# Fitting a nanobody to a Bryobacterales cupin

Let's begin with a phenylalanine, set between two prolines in a loop. It is the most distinctive residue of our site, a patch of loops and strands on a cupin from Bryobacterales.

Here is the target: MSEIIVRNLLEHGQVPESSILSSTLQNDEFSKFILFRFAAGQELSAHTAPFPATLYFVSGDADLRLGDEQHQAAPGTWAYMPANLVHGIKARTEVVMLLTMLKGAKSGA

And here is our starting nanobody: QVQLQESGGGLVQAGGSLRLSCAASGSILSKYSVTWYRQAPGKQREWVATMFPYGDTVYASSVEGRFTLSRDNAKNTVYLQMNSLKPEDTAVYYCNLPDYKGEYWGQGTQVTVSS

Predicted complex (target, then binder):
């Protein structure tokens, strides 16, 4: 059973000093939302996910690998990734990024 | 070449629990997604659960709430805790690193859930 959640992602709390912190905002049968906070210079190396997903950069600047493409991400950058696309993120500054996984469950609404 | 070995399967009554292990020959489980699949006789292999390199987990809807992934980096092992097992969970279970060598499949570990 899903609950109503309202969050201001600009009020994300402390970015870690020298690591990456991930926080689950919501998880149900339809989707999972994770807020990532990167210290400057931290990298989430190339990997895949079994669901389609989006990345949304709330703050900071990063280098973004999406398959064979390289992009520079900044606040407001939004990216859609199909399932199983290799992707990686390297923070140039402190970064706050929202990950949304789309699990493909059918909606009852 | 990294070697993965599944273990922990067995025969269990419905409602019971098992813990499967996916052990690696090196310190790679924190670098790649570790994914469990299962295959029942006469069916296609289906995705069960994934642990991402950053430690978060996702599950197929058929097992969410009943199965839990965990990782012990010192032992280079990922565990799949399976609770509230149903006869429909009967299958050979495999672990795999799709980000690394997704074509490699071991022998798997048999889980049989009796009604």
């Amino acid at each position: 059973m899903s609950e109503i959640i309202v969050r201001n992602l600009l009020e994300h709390g402390q970015v870690p000093e020298s690591s990456i912190l991930s926080s689950t905002l919501q998880n149900d049968e339809f989707s999972k939302f994770i807020l990532f906070r990167f210290a400057a210079g931290q990298e989430l190396s190339a990997h895949t996910a079994p669901f389609p997903a989006t990345l949304y950069f709330v703050s900071g600047d990063a280098d973004l690998r999406l398959g064979d493409e390289q992009h520079q991400a900044a606040p407001g950058t939004w990216a859609y990734m199909p399932a199983n696309l290799v992707h990686g993120i390297k923070a140039r500054t402190e970064v706050v990024m929202l990950l949304t996984m789309l699990k493909g469950a059918k909606s009852g609404a | 070449q990294v070697q993965l070995q599944e273990s922990g399967g067995g025969l269990v009554q419905a409602g019971g629990s098992l813990r499967l292990s996916c052990a690696a020959s090196g310190s790679i489980l924190s670098k790649y997604s570790v994914t469990w699949y299962r295959q029942a006789p006469g069916k296609q292999r289906e995705w069960v659960a994934t642990m991402f390199p950053y430690g978060d987990t996702v599950y197929a809807s058929s097992v969410e709430g009943r199965f839990t992934l965990s990782r012990d980096n010192a032992k280079n092992t990922v565990y799949l805790q399976m609770n509230s097992l149903k006869p429909e969970d009967t299958a050979v279970y495999y672990c795999n690193l799709p980000d690394y060598k997704g074509e490699y499949w071991g022998q798997g570990t048999q889980v049989t859930v009796s009604s």

Every structure and binding outcome here is computed, and none is measured. Residues are numbered sequentially along each chain, without an antibody numbering scheme. Each mutant is made from the running best, at first the starting design, which has no reliable placement on the target.

## S33E

Once S33E is made in the binder's first variable loop, CDR1, the predicted interaction is undermined. A small hydroxyl side chain becomes a longer, charged one, but neither design settles into a pose that could tell us why. We keep the starting design.

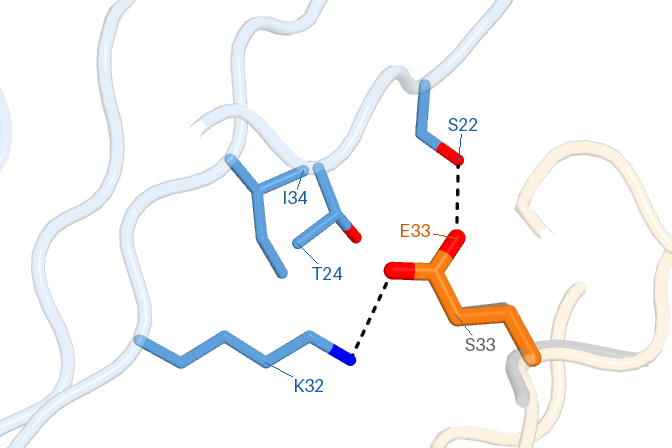
S33E near target S22, T24, K32 and I34, with the old binder laid onto the new pose, the old side chain gray, the new one orange and target residues blue. Only one of the repeated predictions is pictured each time, with dashes for its possible hydrogen bonds; the description keeps to bonds found in a majority of the models.

## D56N and D99N

The binder bearing D56N in CDR2 and D99N in CDR3 is predicted to underperform the running best. Removing these negative charges leaves the placement uncertain, so we have no contacts to interpret. Both aspartates stay.

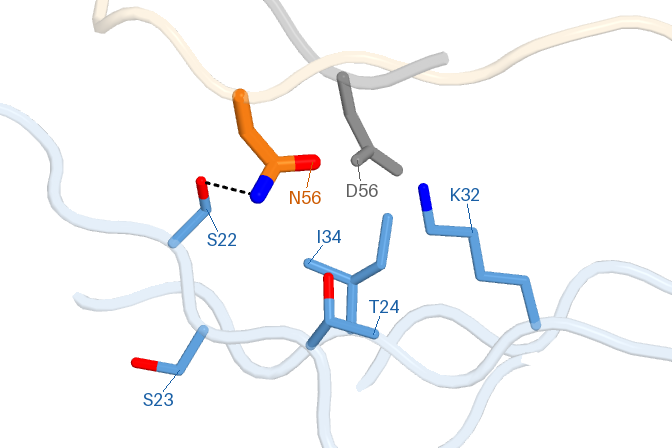
D56N with target S22, T24, K32 and I34.

## F52Y and D99E

Following F52Y in CDR2 and D99E in CDR3, the nanobody is expected to bind more weakly. One adds a hydroxyl and the other lengthens an acid. Again no dependable pose explains the result, and we keep neither.

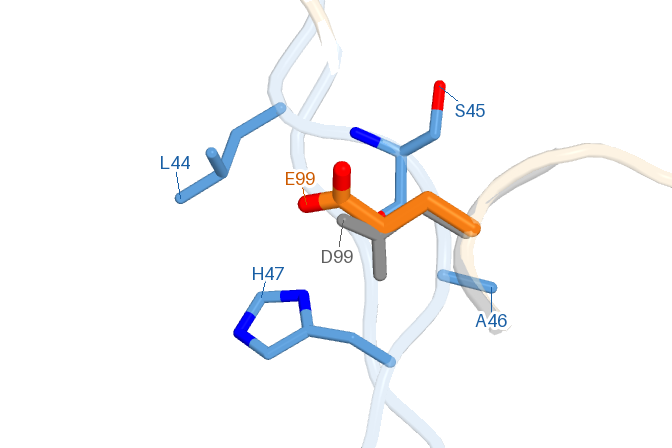
D99E near target L44, S45, A46 and H47, with the old binder laid onto the new pose.

## F52Y, Y54W and P98T

Compared with the running best, F52Y, Y54W and P98T produce tighter predicted binding, and now we have a pose to read. In CDR2, Y52 rests against target A49, P50 and M101, while W54 meets target S22, I34, F36, L44, H47, L99 and M101. In CDR3, T98 touches target T48 and V86.

A broad indole plausibly suits that largely hydrophobic strand surface, though we cannot divide the credit among the substitutions. All three go forward.

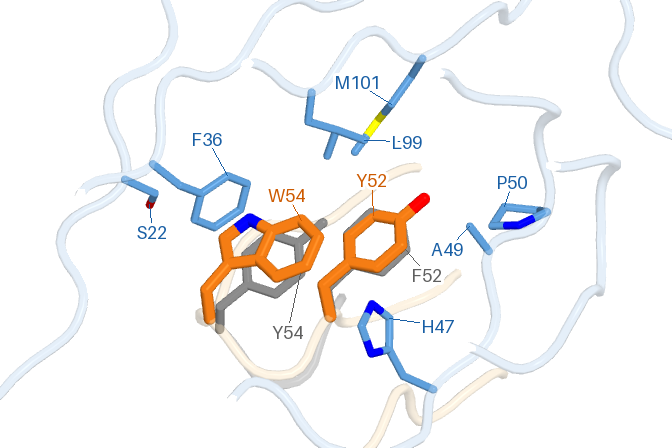
Y54W and F52Y with target F36, H47, A49, P50, L99 and M101.

## W54Y and T98V

Once W54Y and T98V are made, the modelled interaction is weakened. The smaller Y54 reaches only target I34, F36 and L44. V98 keeps target T48 but loses V86, and binder K31 loses its backbone hydrogen bond to target S45. Either substitution could be responsible, so W54 and T98 stay.

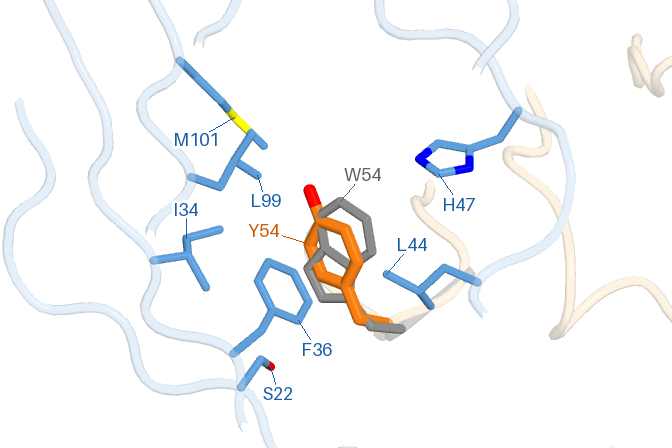
W54Y with target I34, F36, L44, L99 and M101.

## Y32G and Y52L

The mutant bearing Y32G in CDR1 and Y52L in CDR2 is predicted to underperform the running best. Binder Y32 leans on target A46, whereas glycine makes no lasting contact. L52 keeps target M101 but gives up A49 and P50.

Elsewhere, target M101 trades binder W54 for V58, and binder Y100 comes away from target A46 and R65. Thinner packing may explain the decline, and we set the pair aside.

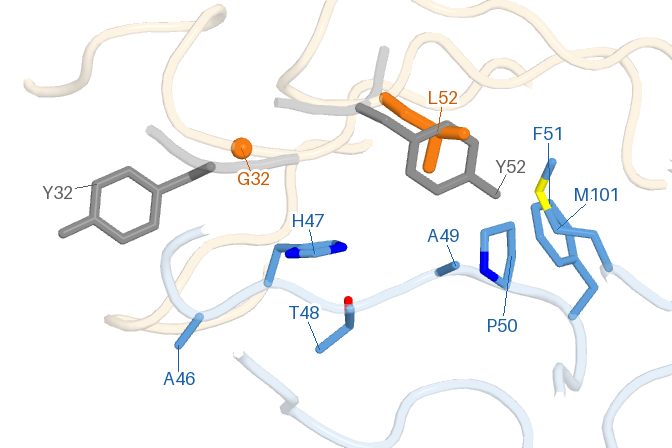
Y52L and Y32G with target A46, A49, P50 and M101.

## Y32H and V34I

Following Y32H and V34I in CDR1, the nanobody is predicted to bind far more strongly. H32 touches target A46 as the tyrosine does, and adds a hydrogen bond to its backbone. Binder position 34 has no sustained target contact as either valine or isoleucine.

The new bond is a tempting explanation, but isoleucine could also support the loop from within. We carry both forward.

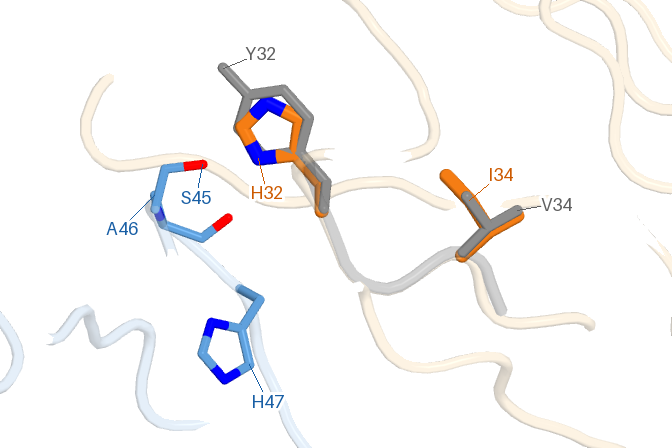
Y32H and V34I with target S45, A46 and H47.

## S33T

Compared with the running best, S33T produces far looser predicted binding. Binder S33 nestles against target T48 and hydrogen bonds to its backbone. With threonine, the nanobody can no longer be placed reliably.

Notice that the hydroxyl is still there. The only addition is a methyl group, which suggests very little spare room. Serine stays.

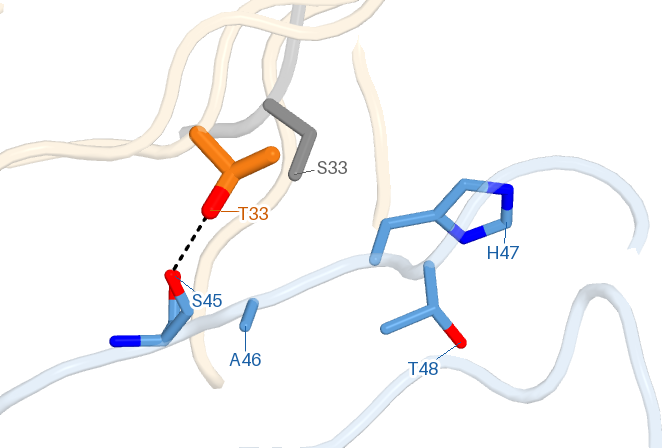
S33T with target S45, A46, H47 and T48.

## T50M, D56Y and Y100F

Once T50M, D56Y and Y100F are made, the predicted interaction is severely undermined, and the pose becomes uncertain. In the running best, T50 touches target P50 and D56 forms a salt bridge with target K32. Y100 lies against target A46, R65, V86 and H87, hydrogen bonding to the backbone of G88.

The mutant adds bulk while removing a charge and the hydroxyl at 100, and any of these could matter. We keep none.

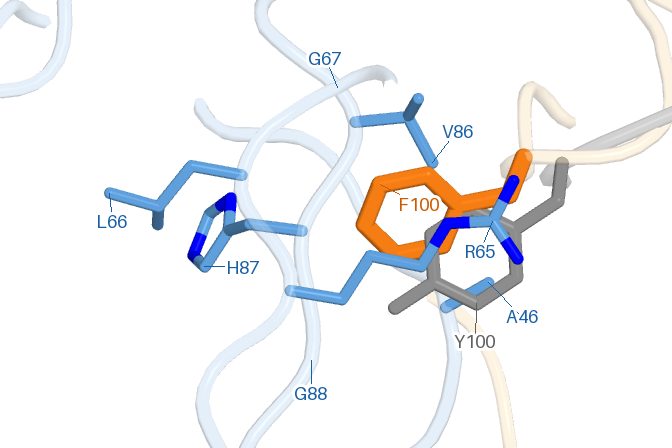
Y100F near target A46, R65, V86, H87 and G88, with the mutant laid onto the earlier design's pose.

## S33F, V58L and T98D

The binder bearing S33F, V58L and T98D is predicted to fall far short of the running best. Beforehand, S33 bonds to target T48, V58 in CDR2 meets target P50 and F51, and T98 touches target T48 and V86. Afterwards, no trustworthy pose remains. Crowding or a poorly accommodated charge could be the cause, and we drop all three.

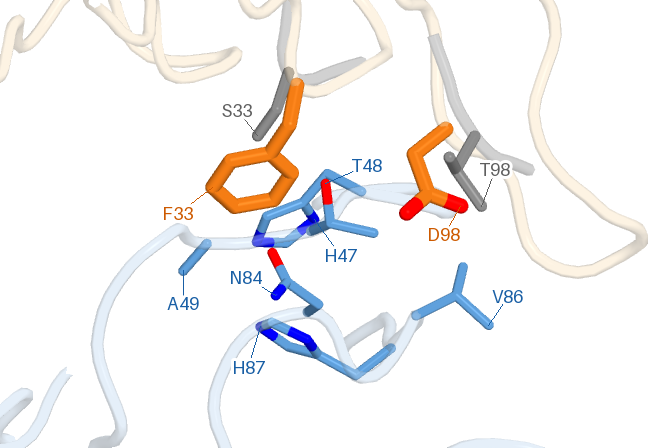
T98D and S33F near target H47, T48 and V86, with the mutant laid onto the earlier design's pose.

## D56W and Y100S

Following D56W and Y100S, the nanobody is expected to bind far more weakly, with no clear placement. Tryptophan cannot replace the salt bridge to target K32, and serine is probably too short to span target A46, R65, V86 and H87 as tyrosine does. The running best stands.

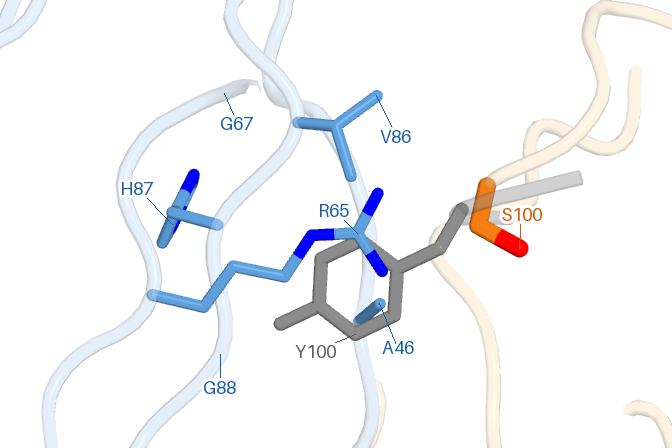
Y100S with target A46, R65, V86, H87 and G88.

## T50V, W54N and Y100A

Against the running best, T50V, W54N and Y100A produce far looser computed binding and an unresolved pose. Valine is about the size of the threonine beside target P50. The other substitutions strip away large rings, one by target F36 and L44 and one by target V86 and H87. Lost packing is a reasonable guess, and we retain none of them.

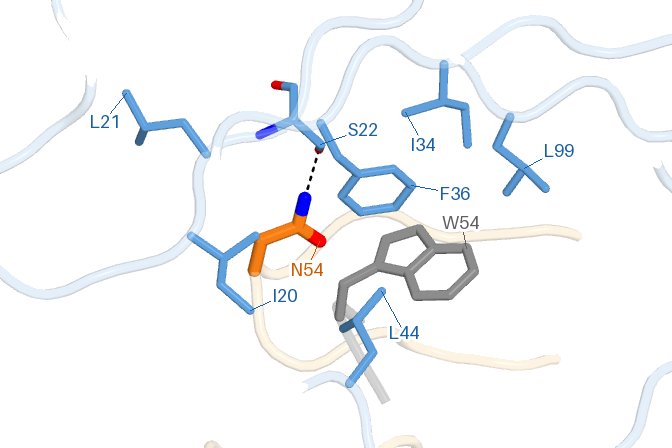
W54N with target S22, I34, F36, L44 and L99.

## Y52L

Once Y52L is made alone, the predicted interaction is strengthened. Leucine keeps target A49 and M101 and lets go of P50, so the contacts do not explain the gain. Perhaps a compact aliphatic group fits these nonpolar neighbours more comfortably.

Recall that this substitution fares poorly alongside Y32G. That now casts suspicion on the glycine, although the backgrounds differ. L52 goes forward.

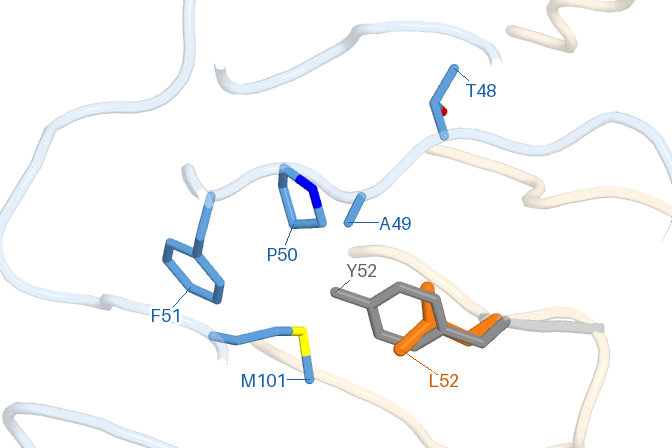
Y52L with target A49, P50, F51 and M101.

## D56I and V58M

The mutant bearing D56I and V58M is predicted to underperform the running best by a wide margin. Position 56 exchanges its salt bridge with target K32 for contact with S22 and F36. Position 58 leaves target P50 and F51 for M101.

Meanwhile, binder H32 loses its packing against target A46, and W54 slips from target I34 and L99. The new contacts apparently cannot repay these losses, so D56 and V58 stay.

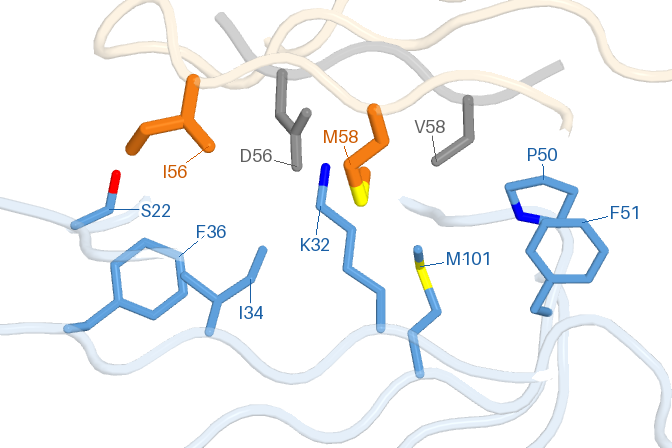
V58M and D56I with target K32, F36, P50, F51 and M101.

## D99E and Y100N

Following D99E and Y100N, the nanobody is modelled to bind far more weakly, and its pose shifts. Binder D99 only grazes target A46 and V86, and E99 just brushes A46. N100 skims target A46 and R65, without the tyrosine's broad packing or its bond to G88.

CDR1 suffers too: H32 loses its bond and packing with target A46, and S33 its packing with T48. We discard both substitutions.

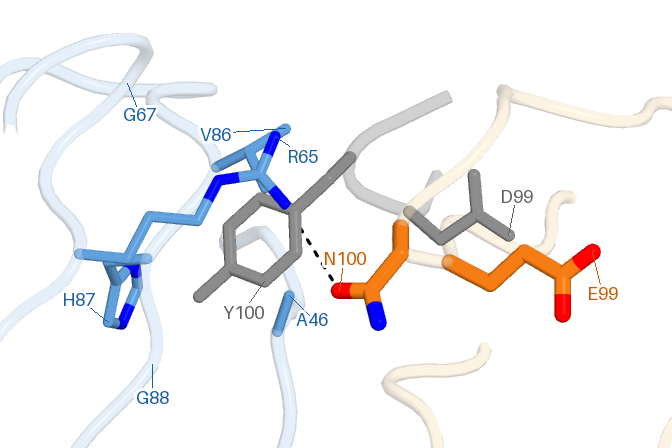
Y100N and D99E with target A46, R65, V86 and G88.

## Y100I

Compared with the running best, Y100I produces far looser predicted binding. Isoleucine retains target R65 but loses A46, V86, H87 and the bond to G88. Binder H32 and S33 lose the same contacts as in the previous mutant.

Binder T57 gains a backbone hydrogen bond to target K32, and V58 reaches target M101, evidently without compensating. We can infer that Y100 also helps keep CDR1 seated, and we keep it.

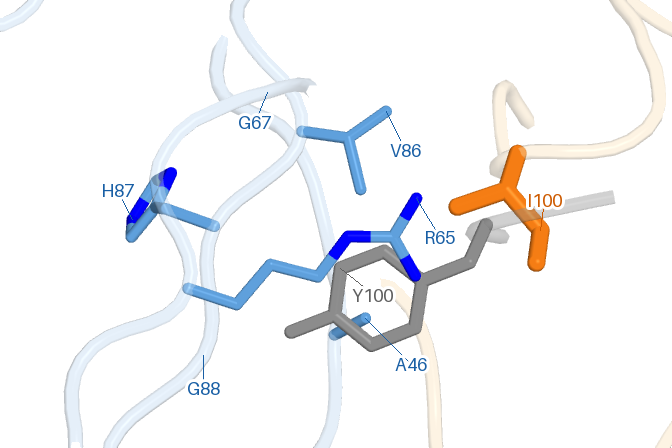
Y100I with target A46, R65, V86, H87 and G88.

## K31R, S33P and D56N

Once K31R, S33P and D56N are made, the predicted interaction is greatly undermined, leaving no credible pose. Binder K31 bonds to target S45 through its backbone, which arginine could also do. Proline, however, lacks serine's hydrogen bond donors for target T48, and asparagine lacks the charge for target K32. We cannot separate these effects, and we keep none of the three.

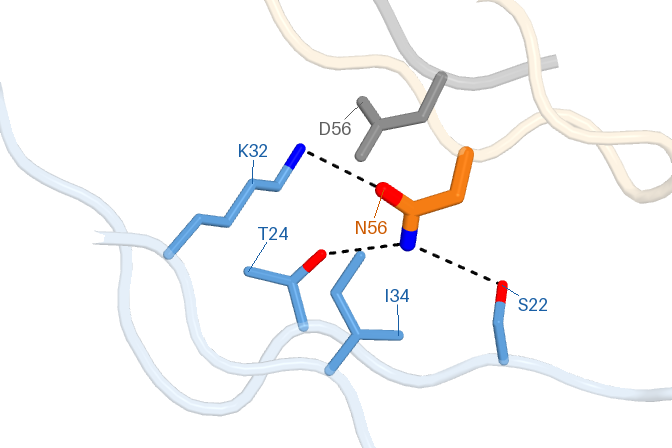
D56N with target S22, T24, K32 and I34.

## What this cupin wants from a binder

Our overall best carries Y32H, V34I, F52L, Y54W and P98T. It has a confidently modelled interface and is predicted to bind far better than the starting design.

Here is its sequence: QVQLQESGGGLVQAGGSLRLSCAASGSILSKHSITWYRQAPGKQREWVATMLPWGDTVYASSVEGRFTLSRDNAKNTVYLQMNSLKPEDTAVYYCNLTDYKGEYWGQGTQVTVSS

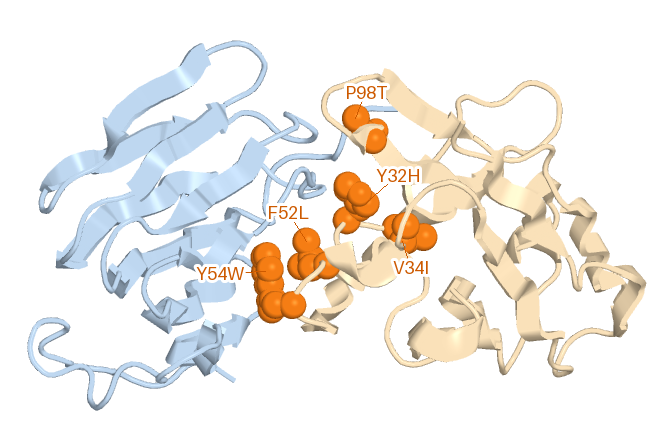
The whole final complex, with the target pale blue, the binder pale orange and side chains that differ from the start as orange spheres.

So what should we take away? The predictions favor a CDR1 that hydrogen bonds along the target's loop: the K31 backbone to S45, H32 to A46 and a small S33 to T48. In CDR3, they favor T98 beside target T48 and V86, and a tyrosine at 100, offering both a broad ring and a bond to target G88.

In CDR2, they favor a large W54 against target I34, F36, L44 and L99, a compact L52 by target A49 and M101, and an acidic D56 opposite target K32. Binder T50, V58 and framework W47 cover target P50, and the latter two also meet F51, the phenylalanine we began with.

The evidence is cleanest at binder positions 33, 52 and 100, where substitutions are tested alone. The predictions argue against enlarging S33 or giving up the ring of Y100 and, less directly, against shrinking W54 or removing the charge of D56.